User: The target is a winged helix-turn-helix transcriptional regulator from Halobellus: MNILLGNRTHVIERIENEVEMLERHLRVLRLVIRNEPIGIVQLADELSIPDHKVRYSLRVLEEEGLIEPTDRGATTTDDLRTYLNGANDRIDGLRERVGALAIGGGSGDRDNAATADTRASEP
The starting binder is a nanobody, with both chains numbered sequentially: QVQLQESGGGLEQAGDSLRLSCAASGLSIIWYAMGWFRQAPGKEREFVAYISADGDSTYYTNSVKGRFTISRDNAKNTVYLQMNSLKPEDTAVYYCARYEEDDDGGLVRGPAYWGQGTQVTVSS

Where does it sit?

Expert: CDR1 lies against the target's Pro69 and a helix carrying Arg55, Arg59, Glu62 and Glu63. The acidic CDR3 reaches toward the target's Arg24, Lys53 and Arg55. All structures and mutation effects here are computed predictions, not measurements.

User: The binder's Glu101, in CDR3, forms a salt bridge with the target's Arg55. Is binding better after E101S, or not?

Expert: Not better; it is predicted to be worse, and the binder's placement becomes uncertain. Serine is short and uncharged, so the missing charge pair is the likely cause.

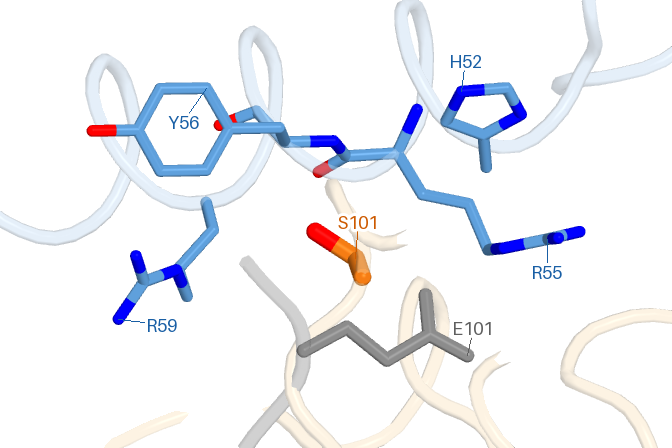
E101S near the target's Arg55 and Arg59, with the old side chain gray, the new one orange and target residues blue. Each close-up shows one of several predicted models, with close polar atoms joined by dashes; the discussion ignores those that don't recur across predictions.

User: Asp103 in CDR3 pairs with the target's Arg24 and Lys53, rests against Met21 and Tyr56, and makes backbone hydrogen bonds with His52 and Lys53. Does D103A weaken or strengthen the grip?

Expert: It weakens the predicted grip, and no reliable pose emerges. Alanine probably leaves this basic patch without a partner. The starting design stays.

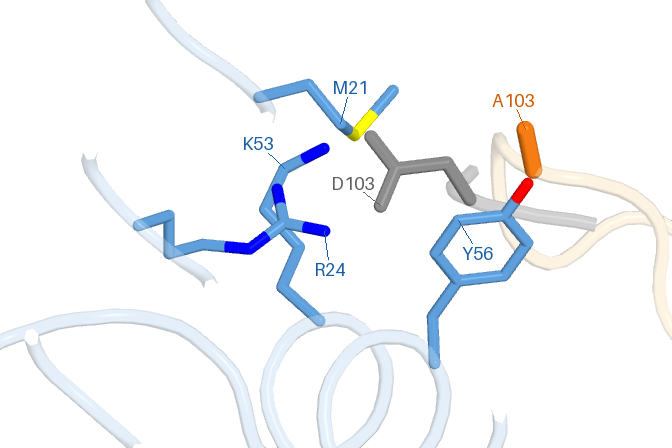
D103A laid onto the earlier pose, with the target's Met21, Arg24, Lys53 and Tyr56.

User: Tyr32 in CDR1 leans on the target's Arg59. Before I order Y32R, does it hurt binding?

Expert: No, it is predicted to help. Arg32 still lies against Arg59, but adds salt bridges to the target's Glu62 and Glu63, which seem to outweigh the like charges. The binder's Trp31 gains contacts with Arg55 and Arg59, while its Glu100 loses a bridge to Arg59. This becomes the best design so far.

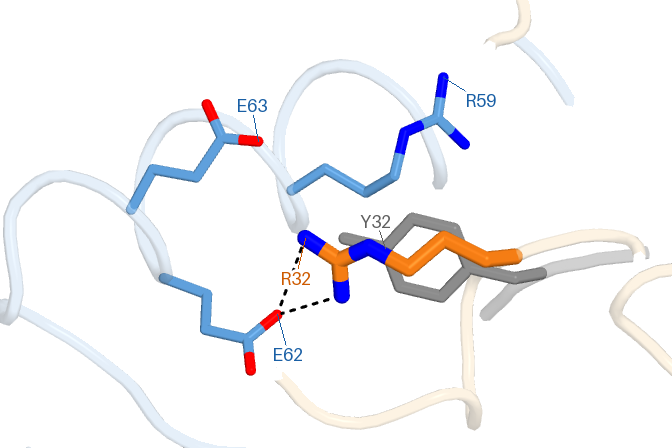
Y32R with the target's Arg59, Glu62 and Glu63.

User: Ile30 in CDR1 touches the target's Pro69, and Arg32 has those new bridges. What does I30G/R32N do to binding?

Expert: Predicted binding becomes much weaker, with no dependable pose. A hydrophobic side chain and a charge disappear together, so either or both could be responsible. Both mutations are dropped.

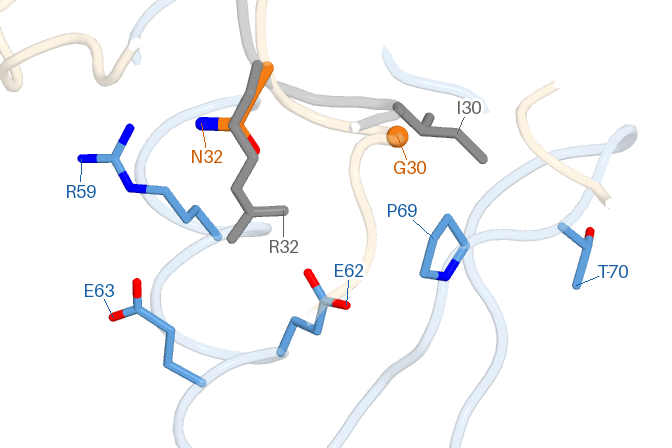
I30G/R32N with the target's Arg59, Glu62, Glu63, Pro69 and Thr70.

User: Ile30 is back on the target's Pro69, and Asp103 still bridges Arg24 and Lys53. Is binding better after I30Y/D103E?

Expert: Better, yes, in the prediction. Tyr30 extends along the target's Pro69, Thr70 and Asp71, hydrogen bonding to Asp71's side chain and backbone. Glu103 keeps Met21, Tyr56 and the backbone bond with Lys53, but loses both salt bridges. The binder's Leu27 also meets Glu62. Tyrosine's reach is a plausible explanation, though the two effects can't be separated. The best design so far now carries both.

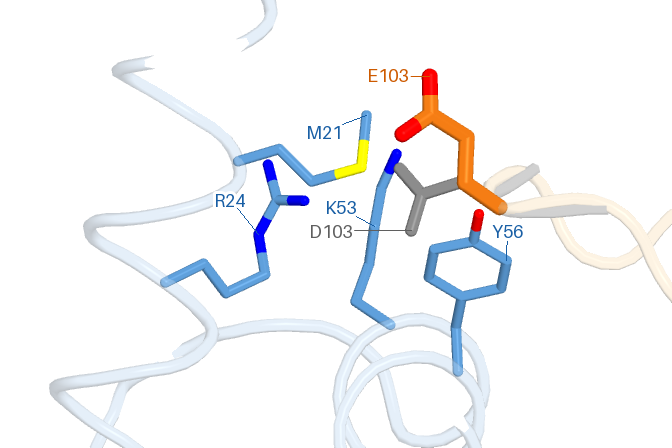
D103E with the target's Met21, Arg24, Lys53 and Tyr56.

User: With Tyr30 spanning the target's Pro69 to Asp71, does Y30G weaken or strengthen the grip?

Expert: It weakens the modelled grip. Gly30 makes no lasting contact, and although the binder's Ser28 now touches Pro69, that apparently cannot replace the ring and its hydrogen bonds. Tyr30 stays.

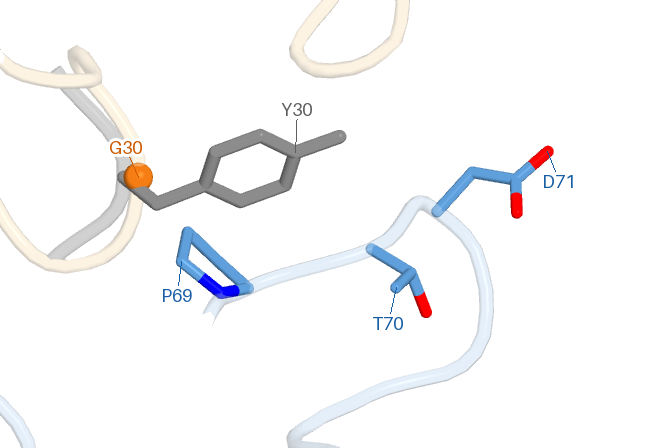
Y30G with the target's Pro69, Thr70 and Asp71.

User: Ser28 in CDR1 hydrogen bonds to the target's Glu62, including a backbone bond. Would S28Y hurt binding?

Expert: No, it is expected to help. Tyr28 lies against the target's Glu62 and Pro69 and hydrogen bonds to Glu68, so the ring probably covers surface that serine cannot. Elsewhere, the binder's Arg98 gains a salt bridge to Glu63, while Leu27 leaves Glu62 and Trp31 leaves Ile40. This is now the best design so far.

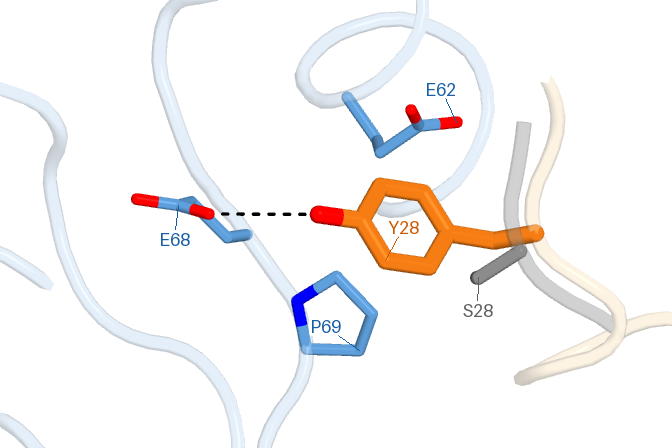
S28Y with the target's Glu62, Glu68 and Pro69.

User: Gly105 in CDR3 only grazes the target's His52. What consequence does G105K have?

Expert: Computed binding becomes much weaker. Lys105 finds no steady partner, the binder's Asp104 loses its salt bridge to Lys53, and Glu101 loses a backbone bond with Arg59. The loop may depend on glycine's flexibility, so Gly105 stays.

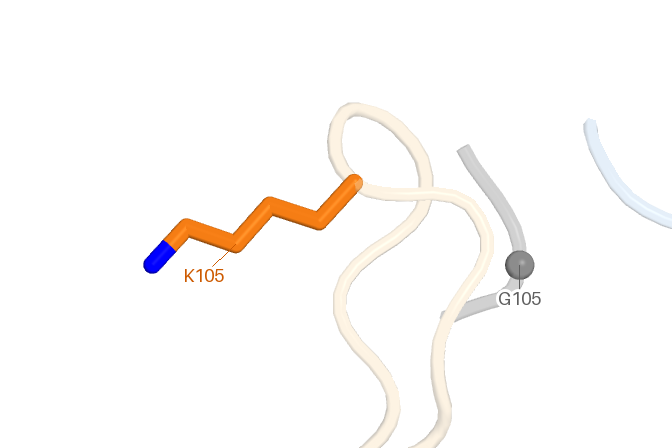
G105K, with the old binder laid onto the new pose and no target residue close enough to draw.

User: In the best design so far, Glu103 bridges to the target's Arg24 and rests on Tyr56. Is binding better after E103Y?

Expert: No, the prediction is far worse. Tyr103 touches Met21, Arg24 and Tyr56 and hydrogen bonds to Arg24, but the salt bridge goes, as does the one from the binder's Asp104 to Lys53. Charge seems to matter more here than added surface. Glu103 stays.

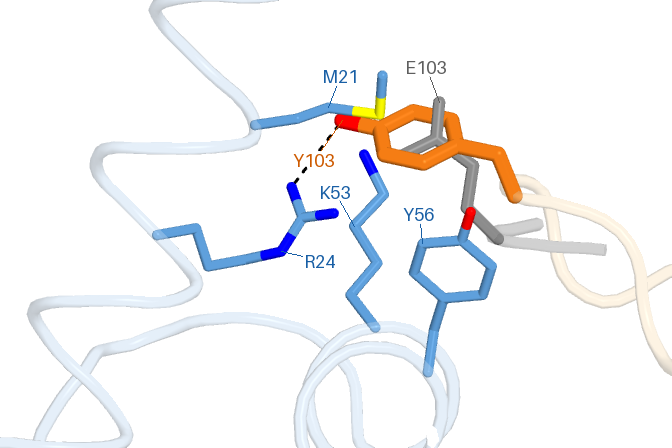
E103Y with the target's Met21, Arg24, Lys53 and Tyr56.

User: Tyr30 holds the target's Pro69 to Asp71, and Glu103 holds Arg24 and Tyr56. Does Y30H/E103T weaken or strengthen the grip?

Expert: It greatly weakens the predicted grip. His30 reaches only Pro69. Thr103 keeps Tyr56 but offers Arg24 just a hydrogen bond, and the binder's Asp104 again loses its bridge to Lys53. Both mutations could contribute, and neither is kept.

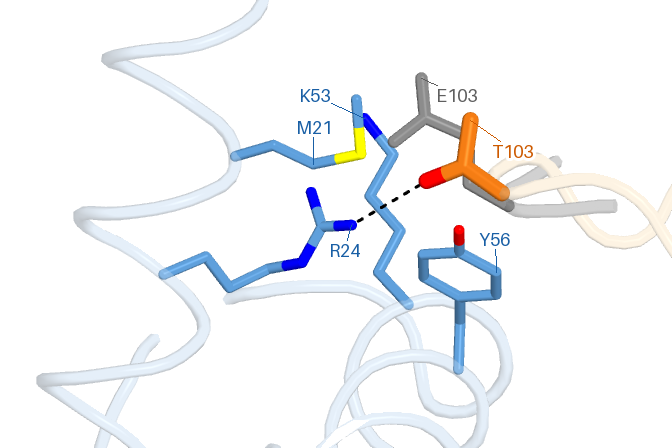
E103T with the target's Met21, Arg24, Lys53 and Tyr56.

User: Trp31 in CDR1 nestles among the target's Arg55, Leu58, Arg59, Glu62, Ile67, Pro69 and Ala74. Ala53 in CDR2 touches Arg55. Before I order W31L/A53E, does it hurt binding?

Expert: Yes, predicted binding suffers badly, and the pose is no longer trustworthy. Leucine may underfill the tryptophan's pocket, or glutamate may crowd Arg55 despite its opposite charge. The pair doesn't tell us which, and both are discarded.

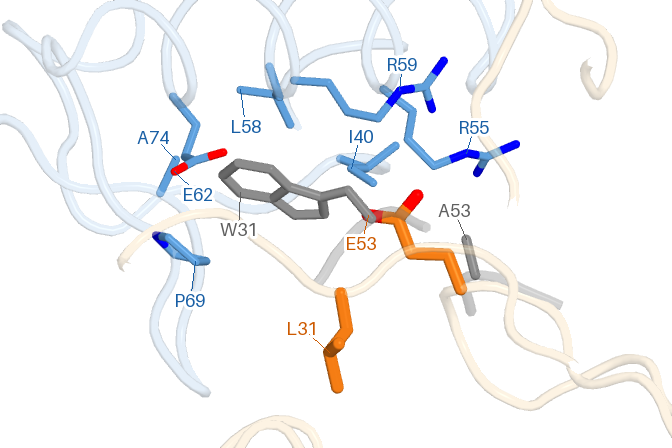
W31L/A53E laid onto the earlier pose, with target residues including Arg55, Leu58, Arg59 and Pro69.

User: Back at Gly105, with its faint contact to the target's His52, what does G105A do?

Expert: Modelled binding becomes weaker. Ala105 also just brushes His52, but the binder's Asp104 loses its bridge to Lys53. Even a methyl group may disturb the loop's shape, so glycine remains.

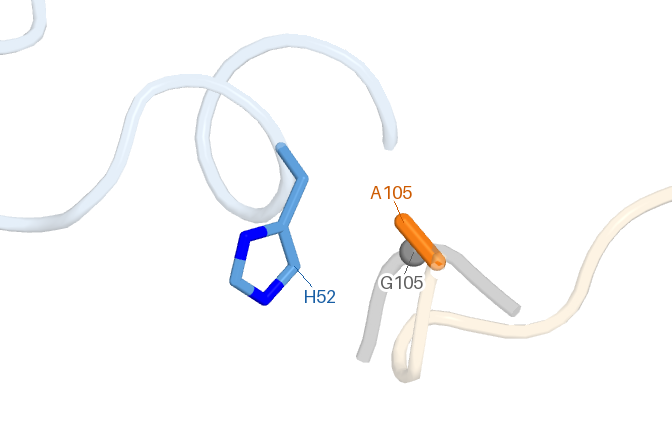
G105A beside the target's His52.

User: From that same glycine beside His52, is binding better after G105D?

Expert: No, it is predicted to be far worse. Asp105 scarcely meets His52, and the binder's Glu103 gains a backbone hydrogen bond with that histidine. These contacts don't explain the drop. Since basic, small and acidic replacements all fare worse, glycine's backbone freedom is the likeliest requirement.

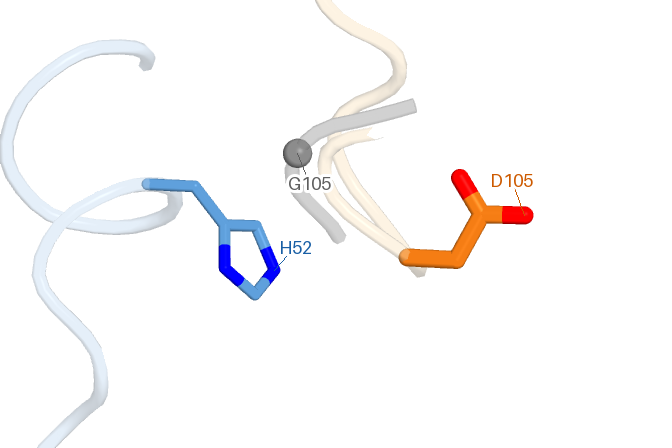
G105D beside the target's His52, with the old binder laid onto the new pose.

User: Tyr30 still lies on the target's Pro69 and Thr70 and bonds to Asp71. Does Y30P weaken or strengthen the grip?

Expert: It sharply weakens the computed grip. Pro30 touches only Pro69. Like glycine and histidine, it misses Asp71, which suggests that tyrosine's length and hydroxyl matter. Proline may also constrain CDR1. Tyr30 is retained.

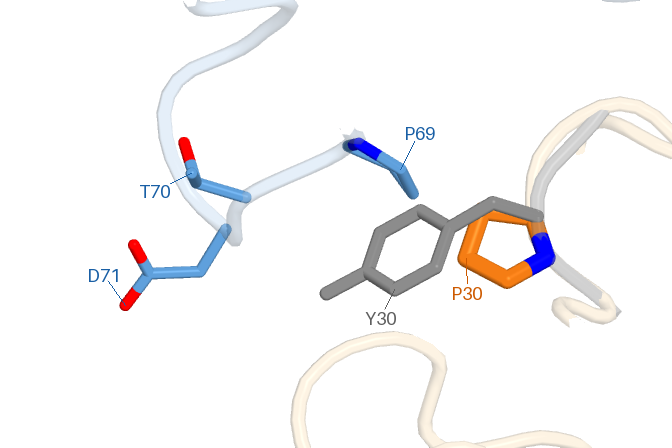
Y30P with the target's Pro69, Thr70 and Asp71.

User: In CDR3, Arg98 pairs with the target's Glu63, and Asp104 with Lys53. Would R98N/D104E hurt binding?

Expert: Yes, it is expected to hurt a great deal. Asn98 has no stable contact, while Glu104 keeps the Lys53 bridge and adds a backbone bond with His52. The binder's Glu100 gains a bridge to Arg59 and Tyr28 a backbone bond with Glu62, but Tyr30 leaves Thr70 and Trp31 loses its backbone bond with Arg59. Losing the Glu63 bridge is a plausible cause, though it isn't isolated. Neither mutation is kept.

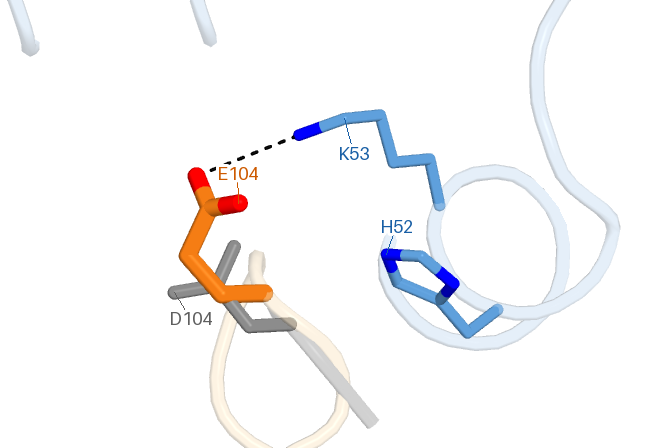
D104E with the target's His52 and Lys53.

User: With Arg98 on the target's Glu63 and Asp104 on Lys53 again, what consequence does R98K/D104Q have?

Expert: Predicted binding becomes much weaker. Lys98 keeps the charge but doesn't hold Glu63, perhaps because it lacks arginine's reach and broad head group. Gln104 loses the Lys53 bridge, and both it and Glu103 make backbone bonds with His52. With two bridges gone, neither mutation can be singled out.

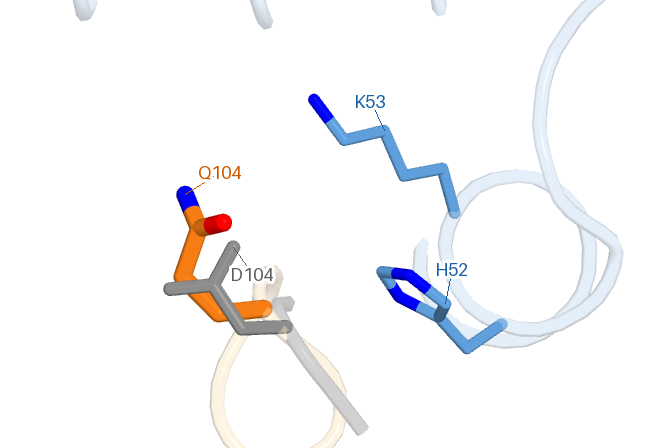
D104Q with the target's His52 and Lys53.

User: Which design is best overall?

Expert: The one carrying S28Y/I30Y/Y32R/D103E, which has a confidently modelled interface and is predicted to bind far better than the start: QVQLQESGGGLEQAGDSLRLSCAASGLYIYWRAMGWFRQAPGKEREFVAYISADGDSTYYTNSVKGRFTISRDNAKNTVYLQMNSLKPEDTAVYYCARYEEDEDGGLVRGPAYWGQGTQVTVSS

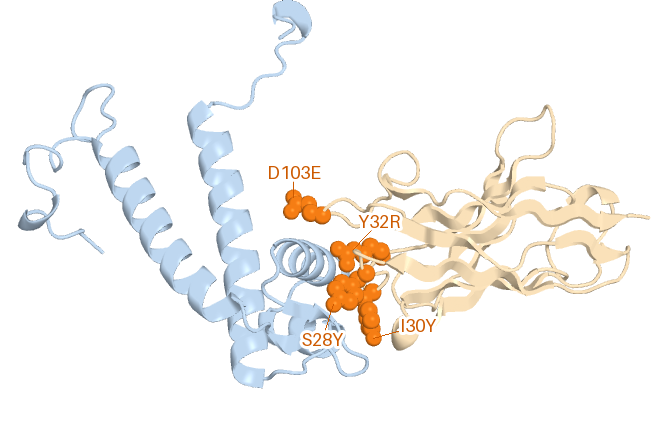
The final complex, with the target pale blue, the binder pale orange and the mutated side chains as orange spheres.

User: So what does this target want from a binder?

Expert: The predictions favor an aromatic CDR1. Tyr28 and Tyr30 cover the target's Glu68 to Asp71 with rings and hydrogen bonds, while Trp31 fills the pocket around Leu58, Ile67 and Ala74. They also favor matched charges: the binder's Arg32 against Glu62 and Glu63, Arg98 against Glu63, Glu101 against Arg55 and Arg59, Glu103 against Arg24, and Asp104 against Lys53. The small Ala53 sits by Arg55. Support for Trp31, Ala53, Arg98 and Asp104 is less direct, since they change only in pairs.

The predictions argue against neutralizing the acids at binder positions 101 and 103, shortening Tyr30, or replacing Gly105, even though that glycine hardly touches the target.